The binder covers a surface of β-strands and neighboring loops on a chitin-binding type-2 domain-containing protein from the mussel Mytilus. The target sequence may represent only part of the full protein. All structures and binding outcomes described here are predicted, not measured.

Target sequence: MTIHSDQVVGLTSPRASNLHICTGFIGNLAGDIKVQIQLAGNDNYQTIIPTYTTITDTTENCGIKRVLKFWIGFTVAMYNATIRCRVTNGLHQDVSPIYSNSETLYLVSNDFCNQNYNGTIENRYHHPTTCHRFVTCVANLPYVTACASGLCFRLETDRCDFCSLVKTCP

Starting binder: MELKEKELGGPFEELEELLEFVEILISDFEEAAKTMSGKERIKGLEQLIDAIKYHMEEYIELKKKQ

Predicted complex (target, then binder):
């Protein structure tokens, strides 16, 4: 049986929330999708249990297609970590792992807005580790937002703009 | 201390994504407001309105270019 080629998984992080989605074929052998995280500075991924999950399975010609939606409760240890999904099957022995793409978590501390307050509050700030995102502060809560593809956050205009116009970006 | 991701994504290409974000912002603000003074609540409301306006304007601009 060569059904392992039907176990393909992809990770998609929706723009509107900290919701993450893995979609893939889990085959016909009681497969599953596991969420894994690689902490910054570590060589290895570890399996985690998401805070909330929902699963939608559909039967297709080549097996069961699963959509796994999940939310992750983050800790400070997860700063700049990467996440991925891994397909497992009912027979784990001697099976080559199948992984999704990896996604870097562009988190900021829950204290970000307090830490960056300087007596004059801006609503939006540079992200500490990437030019392609910014942080919005609402009631001391930070919200990380990505710029449109290829753009960088420009503090002077309080919007994303061509990266060549942002002095602190490469 | 617990770090929570408040990733908004964006820009939003679908109206439903934008509205889901607005719901998240309002829900988070309602919870935060429970521990705010009246002065803090006013400032927070100004920030909430500005954040919503920013994302709605970005969405509208995106759709006008399509």
């Amino acid at each position: 049986m060569t059904i392992h080629s039907d176990q393909v998984v992809g990770l998609t992080s929706p723009r509107a929330s900290n919701l993450h989605i893995c979609t893939g074929f889990i085959g016909n052998l009681a497969g599953d999708i596991k969420v894994q995280i690689q902490l910054a500075g570590n060589d290895n991924y570890q399996t985690i249990i998401p805070t909330y999950t929902t699963i939608t399975d559909t039967t297709e010609n080549c097996g069961i297609k699963r959509v796994l939606k999940f939310w992750i409760g983050f800790t400070v240890a997860m700063y700049n970590a990467t996440i991925r999904c891994r397909v497992t099957n009912g027979l784990h022995q001697d099976v080559s792992p199948i992984y999704s793409n990896s996604e870097t978590l562009y988190l900021v501390s829950n204290d970000f807005c307090n830490q960056n307050y300087n007596g004059t509050i801006e609503n939006r700030y540079h992200h500490p580790t990437t030019c392609h995102r910014f942080v919005t502060c609402v009631a001391n809560l930070p919200y990380v937002t990505a710029c449109a593809s290829g753009l960088c956050f420009r503090l002077e205009t309080d919007r994303c703009d061509f990266c060549s116009l942002v002095k602190t970006c490469p | 201390m617990e770090l929570k991701e408040k990733e908004l994504g964006g820009p939003f290409e679908e109206l439903e994504e934008l509205l889901e974000f607005v719901e998240i912002l309002i829900s988070d603000f309602e919870e935060a407001a429970k521990t705010m003074s009246g002065k803090e609540r006013i400032k927070g409301l100004e920030q909430l309105i500005d954040a919503i306006k920013y994302h709605m304007e970005e969405y509208i601009e995106l759709k006008k270019k399509q």

The design is a 66-residue minibinder in which an N-terminal strand and loop lead into two helices. Each variant is compared with the template, the best design up to that point. Swaps always refer to binder positions.

E7I changes a strand glutamate that only grazes target R15, N18 and V144. Computed binding goes up, and this variant becomes the template. The isoleucine rests against target N18, R133, V144, T145 and A146, while binder E5 gains a salt bridge to target R133. A β-branched, nonpolar side chain probably suits both the strand and this partly hydrophobic patch.

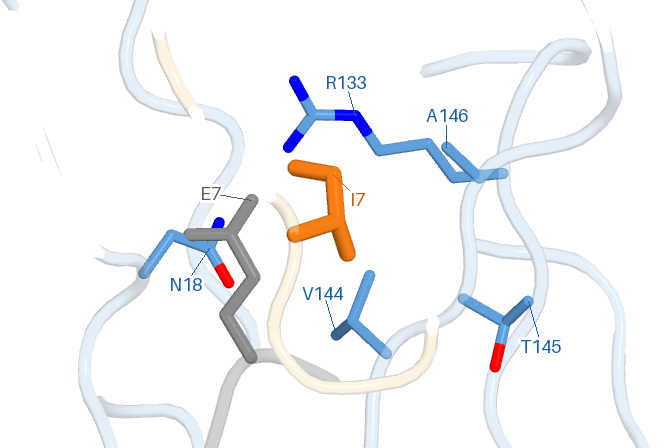
E7I beside target N18, R133, V144, T145 and A146, with the old binder laid onto the new pose; in close-ups the old side chain is gray, the new one orange and target residues blue. Each close-up shows one of several predicted models, with close polar atoms joined by dashes; the text counts only contacts that most of the models share.

Y54H replaces a tyrosine in the second helix that lies against target R124 and F134. The swap is predicted to impair binding. Histidine keeps both neighbors, hydrogen-bonds to R124 and reaches target R159, but binder M1 and L3 lose contacts. The smaller, more polar ring may cover F134 less well.

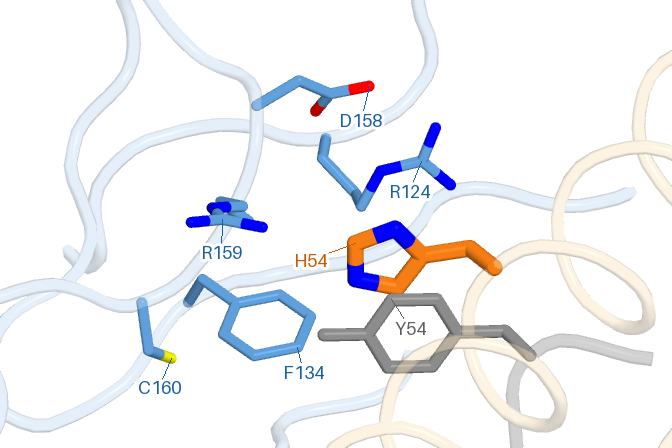
Y54H with target R124, F134, D158, R159 and C160.

G9S adds a side chain to a loop glycine whose backbone hydrogen-bonds to target V144 and T145. This variant is a poorer predicted binder. Serine bonds to the backbone of target R15 instead, the pose shifts, and binder M1 leaves target I33, C85 and V87. In this template, the loop seems unable to accept serine while keeping its original bonds.

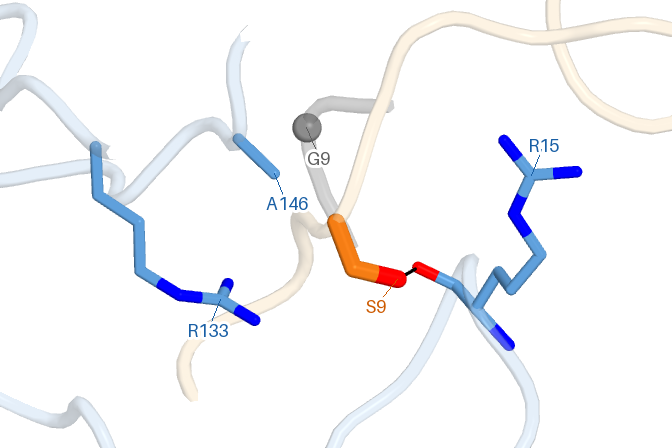
G9S with target R15, R133 and A146, the old binder laid onto the new pose.

M1F alters the N-terminal methionine, which sits among target G24, I33, C85, V87 and S100. Computed binding stays about level, and the template is kept. Phenylalanine additionally reaches target T23, R86, I98 and Y99, so the site appears to accept either hydrophobic residue without rewarding the broader contact.

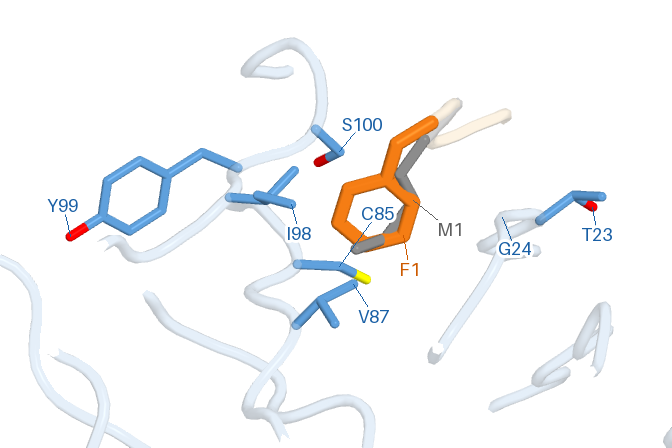
M1F with target T23, G24, C85, V87, I98, Y99 and S100.

F29I exchanges a phenylalanine in the first helix that touches target A139. Computed binding goes down. Isoleucine contacts both V138 and A139 of the target, but the salt bridge from binder E58 to target R159 disappears, as do some N-terminal contacts. The local contacts do not explain the result, though a β-branched residue may sit less well in the helix.

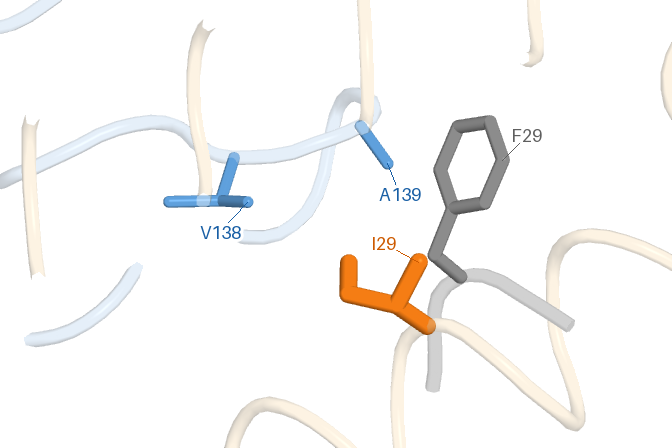
F29I with target V138 and A139.

P11F puts an aromatic ring in place of a loop proline resting on target A146. The result is a poorer predicted binder. Phenylalanine reaches target F134, T145, C147 and C160, but the pose moves and binder M1 loses its hydrophobic partners. Added bulk, or the loss of proline's rigidity, may cost more than the new contacts return.

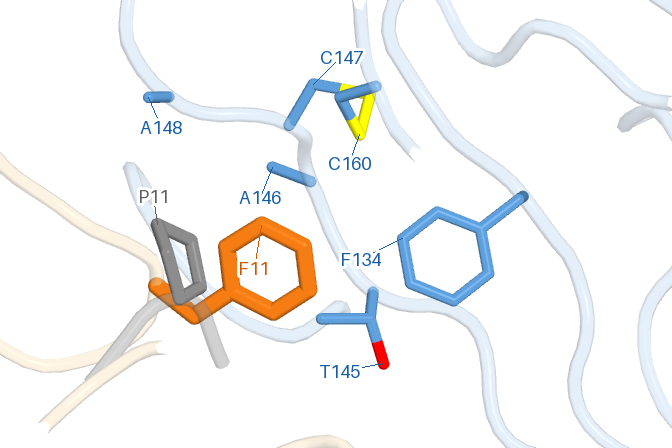
P11F with target F134, T145, A146, C147, A148 and C160.

E58Q neutralizes a glutamate in the second helix that forms a salt bridge with target R159. The change is predicted to impair binding. Glutamine scarcely reaches the arginine, the pose shifts, and binder E2 loses its backbone bond to target T23. Since the two side chains are similar in size, the charge probably helps hold this template in place.

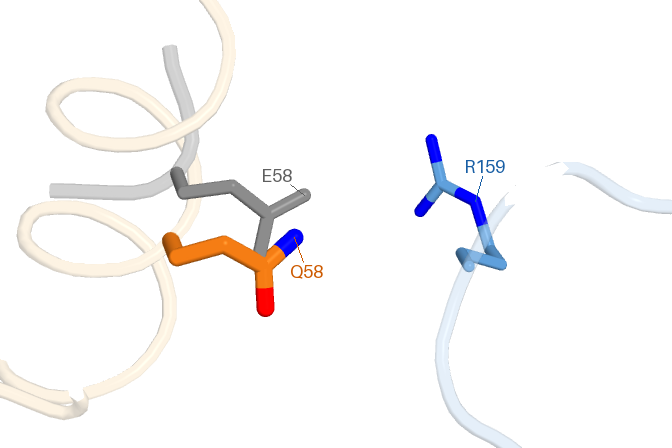
E58Q with target R159.

L25A shortens a leucine in the first helix that leans on target Y143. Predicted binding is essentially unchanged, and the swap is not kept. Alanine makes only marginal contact with the tyrosine, and binder K6 and I7 lose some contacts. The leucine's bulk therefore appears dispensable.

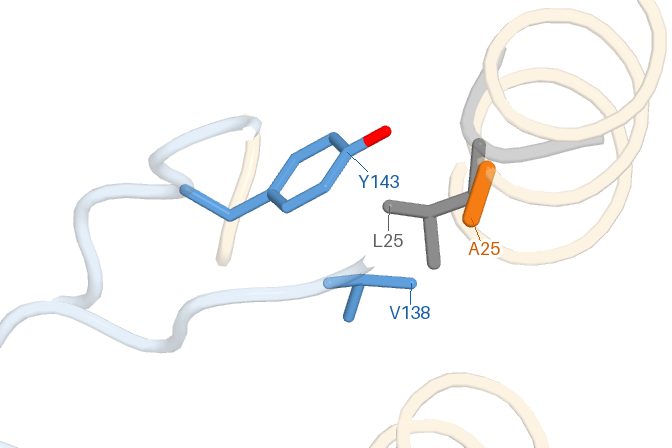
L25A with target V138 and Y143.

G10Y replaces a loop glycine that makes a backbone hydrogen bond with target A146. Computed binding goes down. That bond is lost, the tyrosine merely brushes target A148, and the pose shifts, with binder M1 losing contacts. The loop likely needs a small or flexible residue to bring its backbone this close to the target.

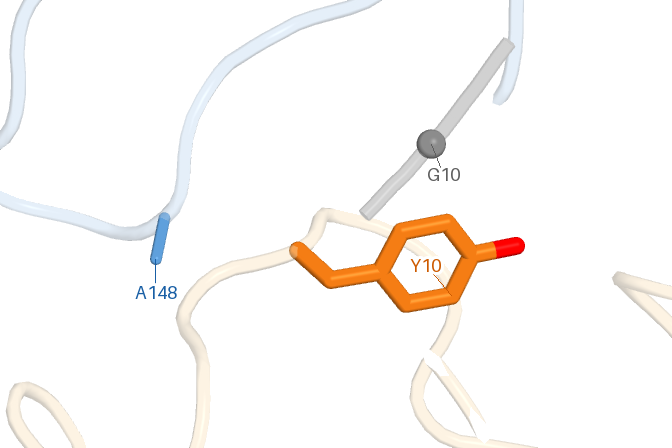
G10Y with target A148, the old binder laid onto the new pose.

D28E lengthens an aspartate in the first helix that touches target R15 and Y143, forming a salt bridge with the former and a hydrogen bond with the latter. This is a poorer predicted binder. Glutamate retains only the hydrogen bond, and the pose shifts. With the charge unchanged, the extra methylene probably misplaces the carboxylate for engaging both partners.

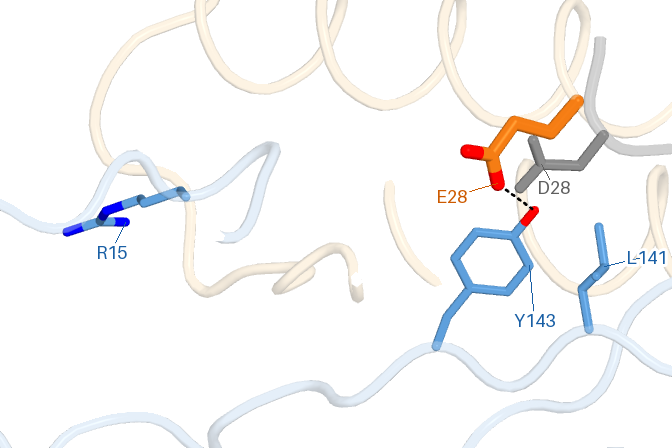
D28E with target R15, L141 and Y143.

L25R substitutes a long, charged side chain for the leucine beside target Y143. It is predicted to impair binding. Arginine still lies against the tyrosine, but binder I7 loses contact with target V144, and binder G9 loses its backbone bond to the same residue. Because alanine is tolerated, the likely problem is accommodating arginine's length or charge.

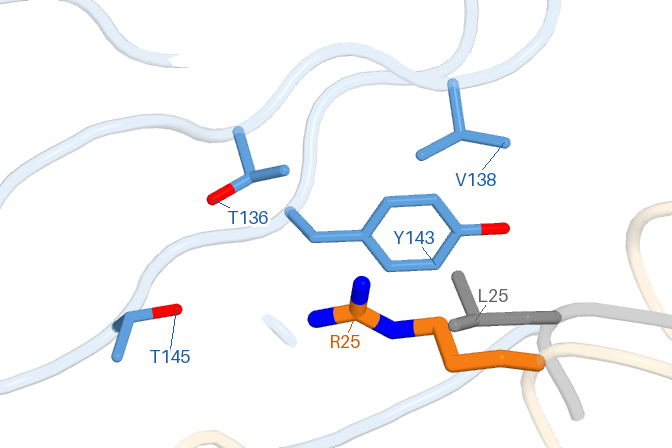
L25R with target T136, V138, Y143 and T145.

A32P changes an alanine in the first helix that is in faint contact with target A139. Computed binding hardly moves, and the template stands. Proline makes fuller contact with A139, although any gain may be offset by its poor fit in a helix.

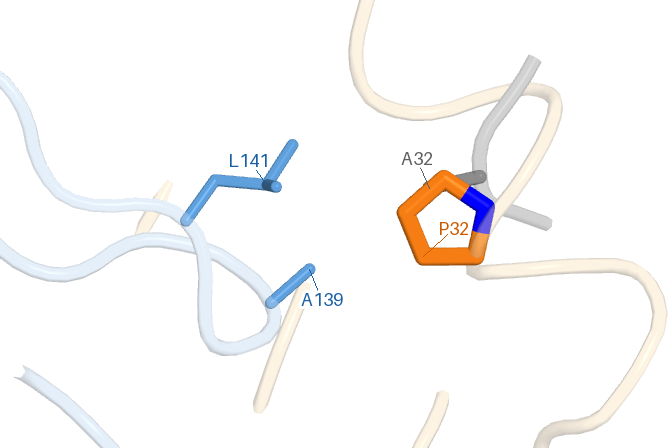
A32P with target A139 and L141.

E5Y replaces a strand glutamate that hydrogen-bonds to target N18 and H20 and pairs with R133, while lying near the like charge of target E103. The variant is a better predicted binder and becomes the template, carrying E5Y + E7I. Tyrosine keeps a hydrogen bond to H20, nestles among target C22, F70, I83, C85 and E103, and bonds through its backbone to target N101. The pose shifts, and binder L3 takes over from M1 at target I33, C85 and V87. Filling a largely hydrophobic site while removing a charge repulsion plausibly explains the gain.

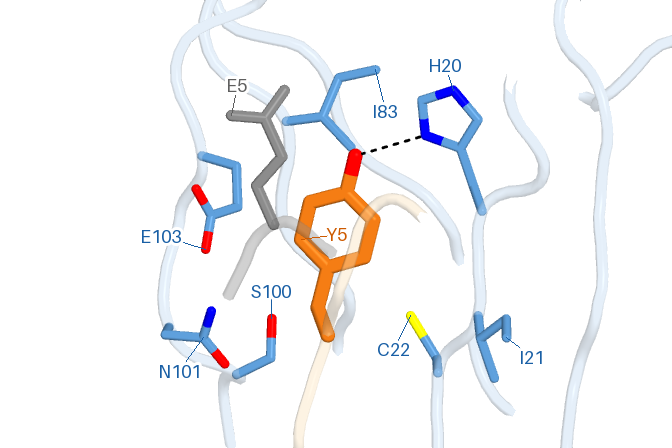
E5Y with target H20, I21, C22, I83, S100, N101 and E103, the old binder laid onto the new pose.

G9S is now tested in this template, where the glycine backbone hydrogen-bonds to target T145. Predicted binding remains about the same, and glycine stays. Serine forms a backbone bond with target A146 as binder G10 loses its own. This trade may explain why serine is tolerated here, in contrast to the earlier pose.

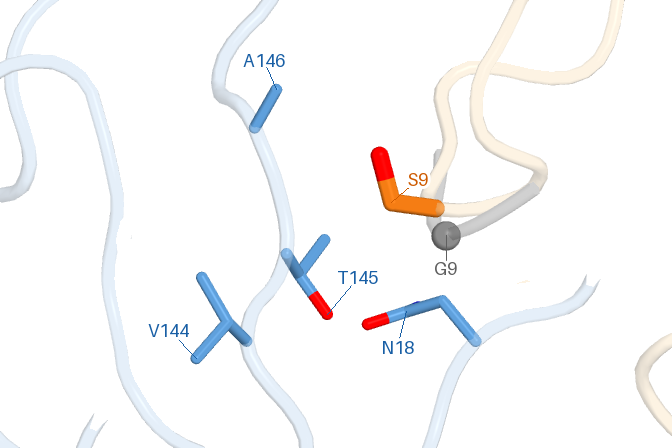
G9S with target N18, V144, T145 and A146.

K43Y changes a lysine in the second helix that just skims target Y117. Computed binding is little altered, so the swap is not adopted. Tyrosine settles against Y117 and hydrogen-bonds to the backbone of target T120, but these contacts, perhaps because they are peripheral, bring no clear benefit.

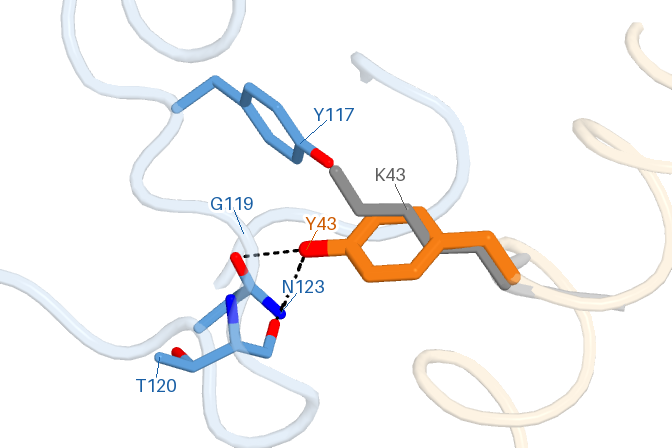
K43Y with target Y117, G119, T120 and N123.

E57L removes the charge from a glutamate in the second helix that has only slight contact with target R159. The variant is a comparable predicted binder and is set aside. Leucine finds no lasting partner, and binder P11 loses contact with target C147. The glutamate apparently contributes little.

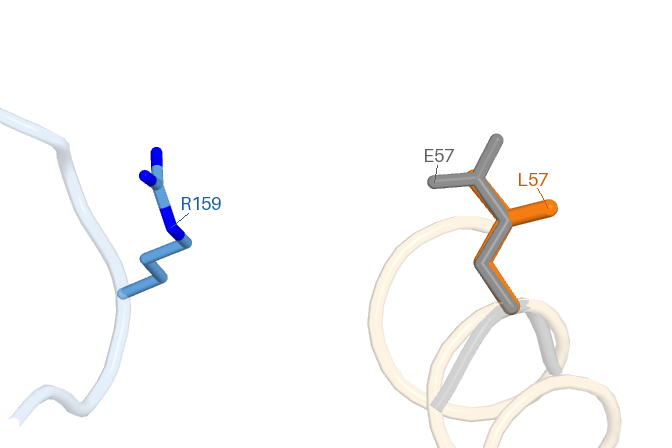
E57L with target R159.

M36L alters a methionine between the helices that rests on target A139. Predicted binding holds steady, and methionine is retained. Leucine hardly reaches A139, while binder M1 gains contact with target F25. The methionine contact seems to be a minor one.

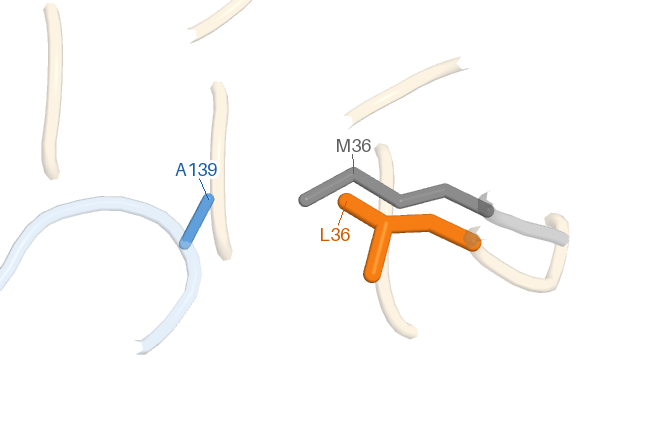
M36L with target A139.

F21H replaces a phenylalanine in the first helix that lies against target Y143. There is no clear change in computed binding, and the template remains. Histidine has no persistent target contact, and binder G10 loses its backbone bond to target A146. The aromatic contact may be dispensable because binder L25 and D28 also engage Y143.

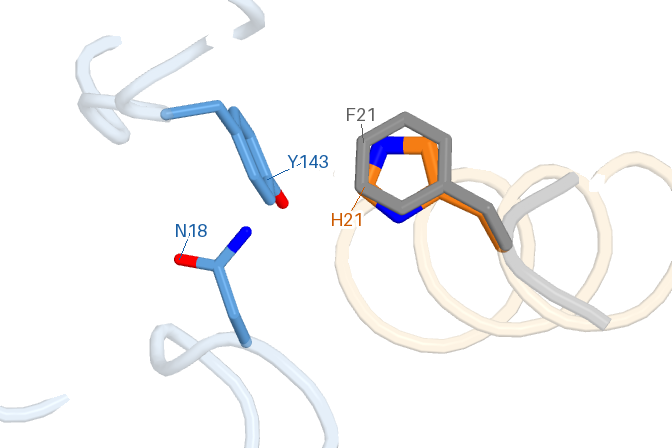
F21H with target N18 and Y143.

E57S places a small polar residue at the glutamate on the fringe of target R159. Computed binding is about the same, and the swap is not carried forward. Serine makes no stable contact, while binder E58 and E61 form salt bridges with R159. Neighboring acids can apparently serve this arginine, consistent with the tolerance of leucine at position 57.

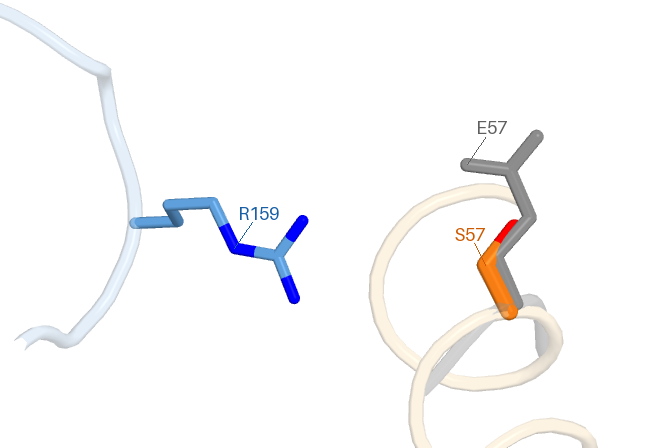
E57S with target R159.

The best design overall is E5Y + E7I, a far better predicted binder than the start, with a confidently modelled interface.

Final binder: MELKYKILGGPFEELEELLEFVEILISDFEEAAKTMSGKERIKGLEQLIDAIKYHMEEYIELKKKQ

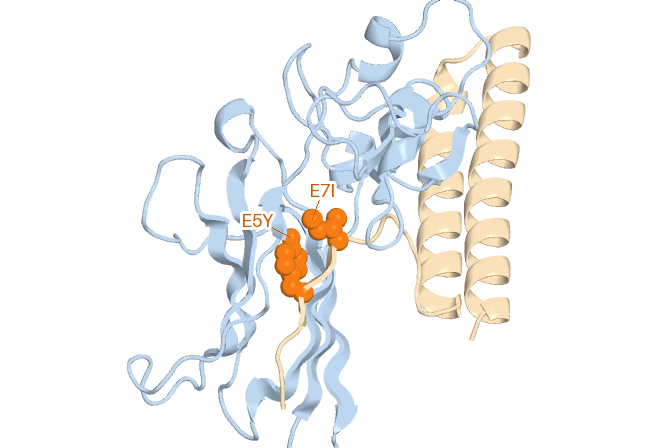
The final complex, with the target pale blue, the binder pale orange and the side chains that differ from the start as orange spheres.

The predictions favor a binder strand that pairs its backbone with target I21 and T23 and presents hydrophobic or aromatic side chains. On the binder, that means tyrosine rather than an acid at position 5, facing target F70, I83 and E103, and isoleucine at position 7, which ends up against target N18 and H20. Binder L3 covers the nonpolar patch at target I33, C85 and V87. The following loop does best with its glycines and proline intact, running along target T145 to C147, although the cost of serine at position 9 depends on the pose.

On the helices, the predictions favor aspartate at 28 for target R15 and Y143, phenylalanine at 29 by target A139, and tyrosine at 54 over target R124 and F134. Glutamate at 58 is preferred to glutamine in the earlier template, though its salt bridge is not a steady feature of the final model. Binder Q47, L48, D50 and H55 also contact the target but are untested. Positions 21, 32, 36, 43 and 57 tolerate the swaps tried. The changes to avoid are large aromatics at 10 or 11, arginine at 25, a longer acid at 28, isoleucine at 29 and histidine at 54.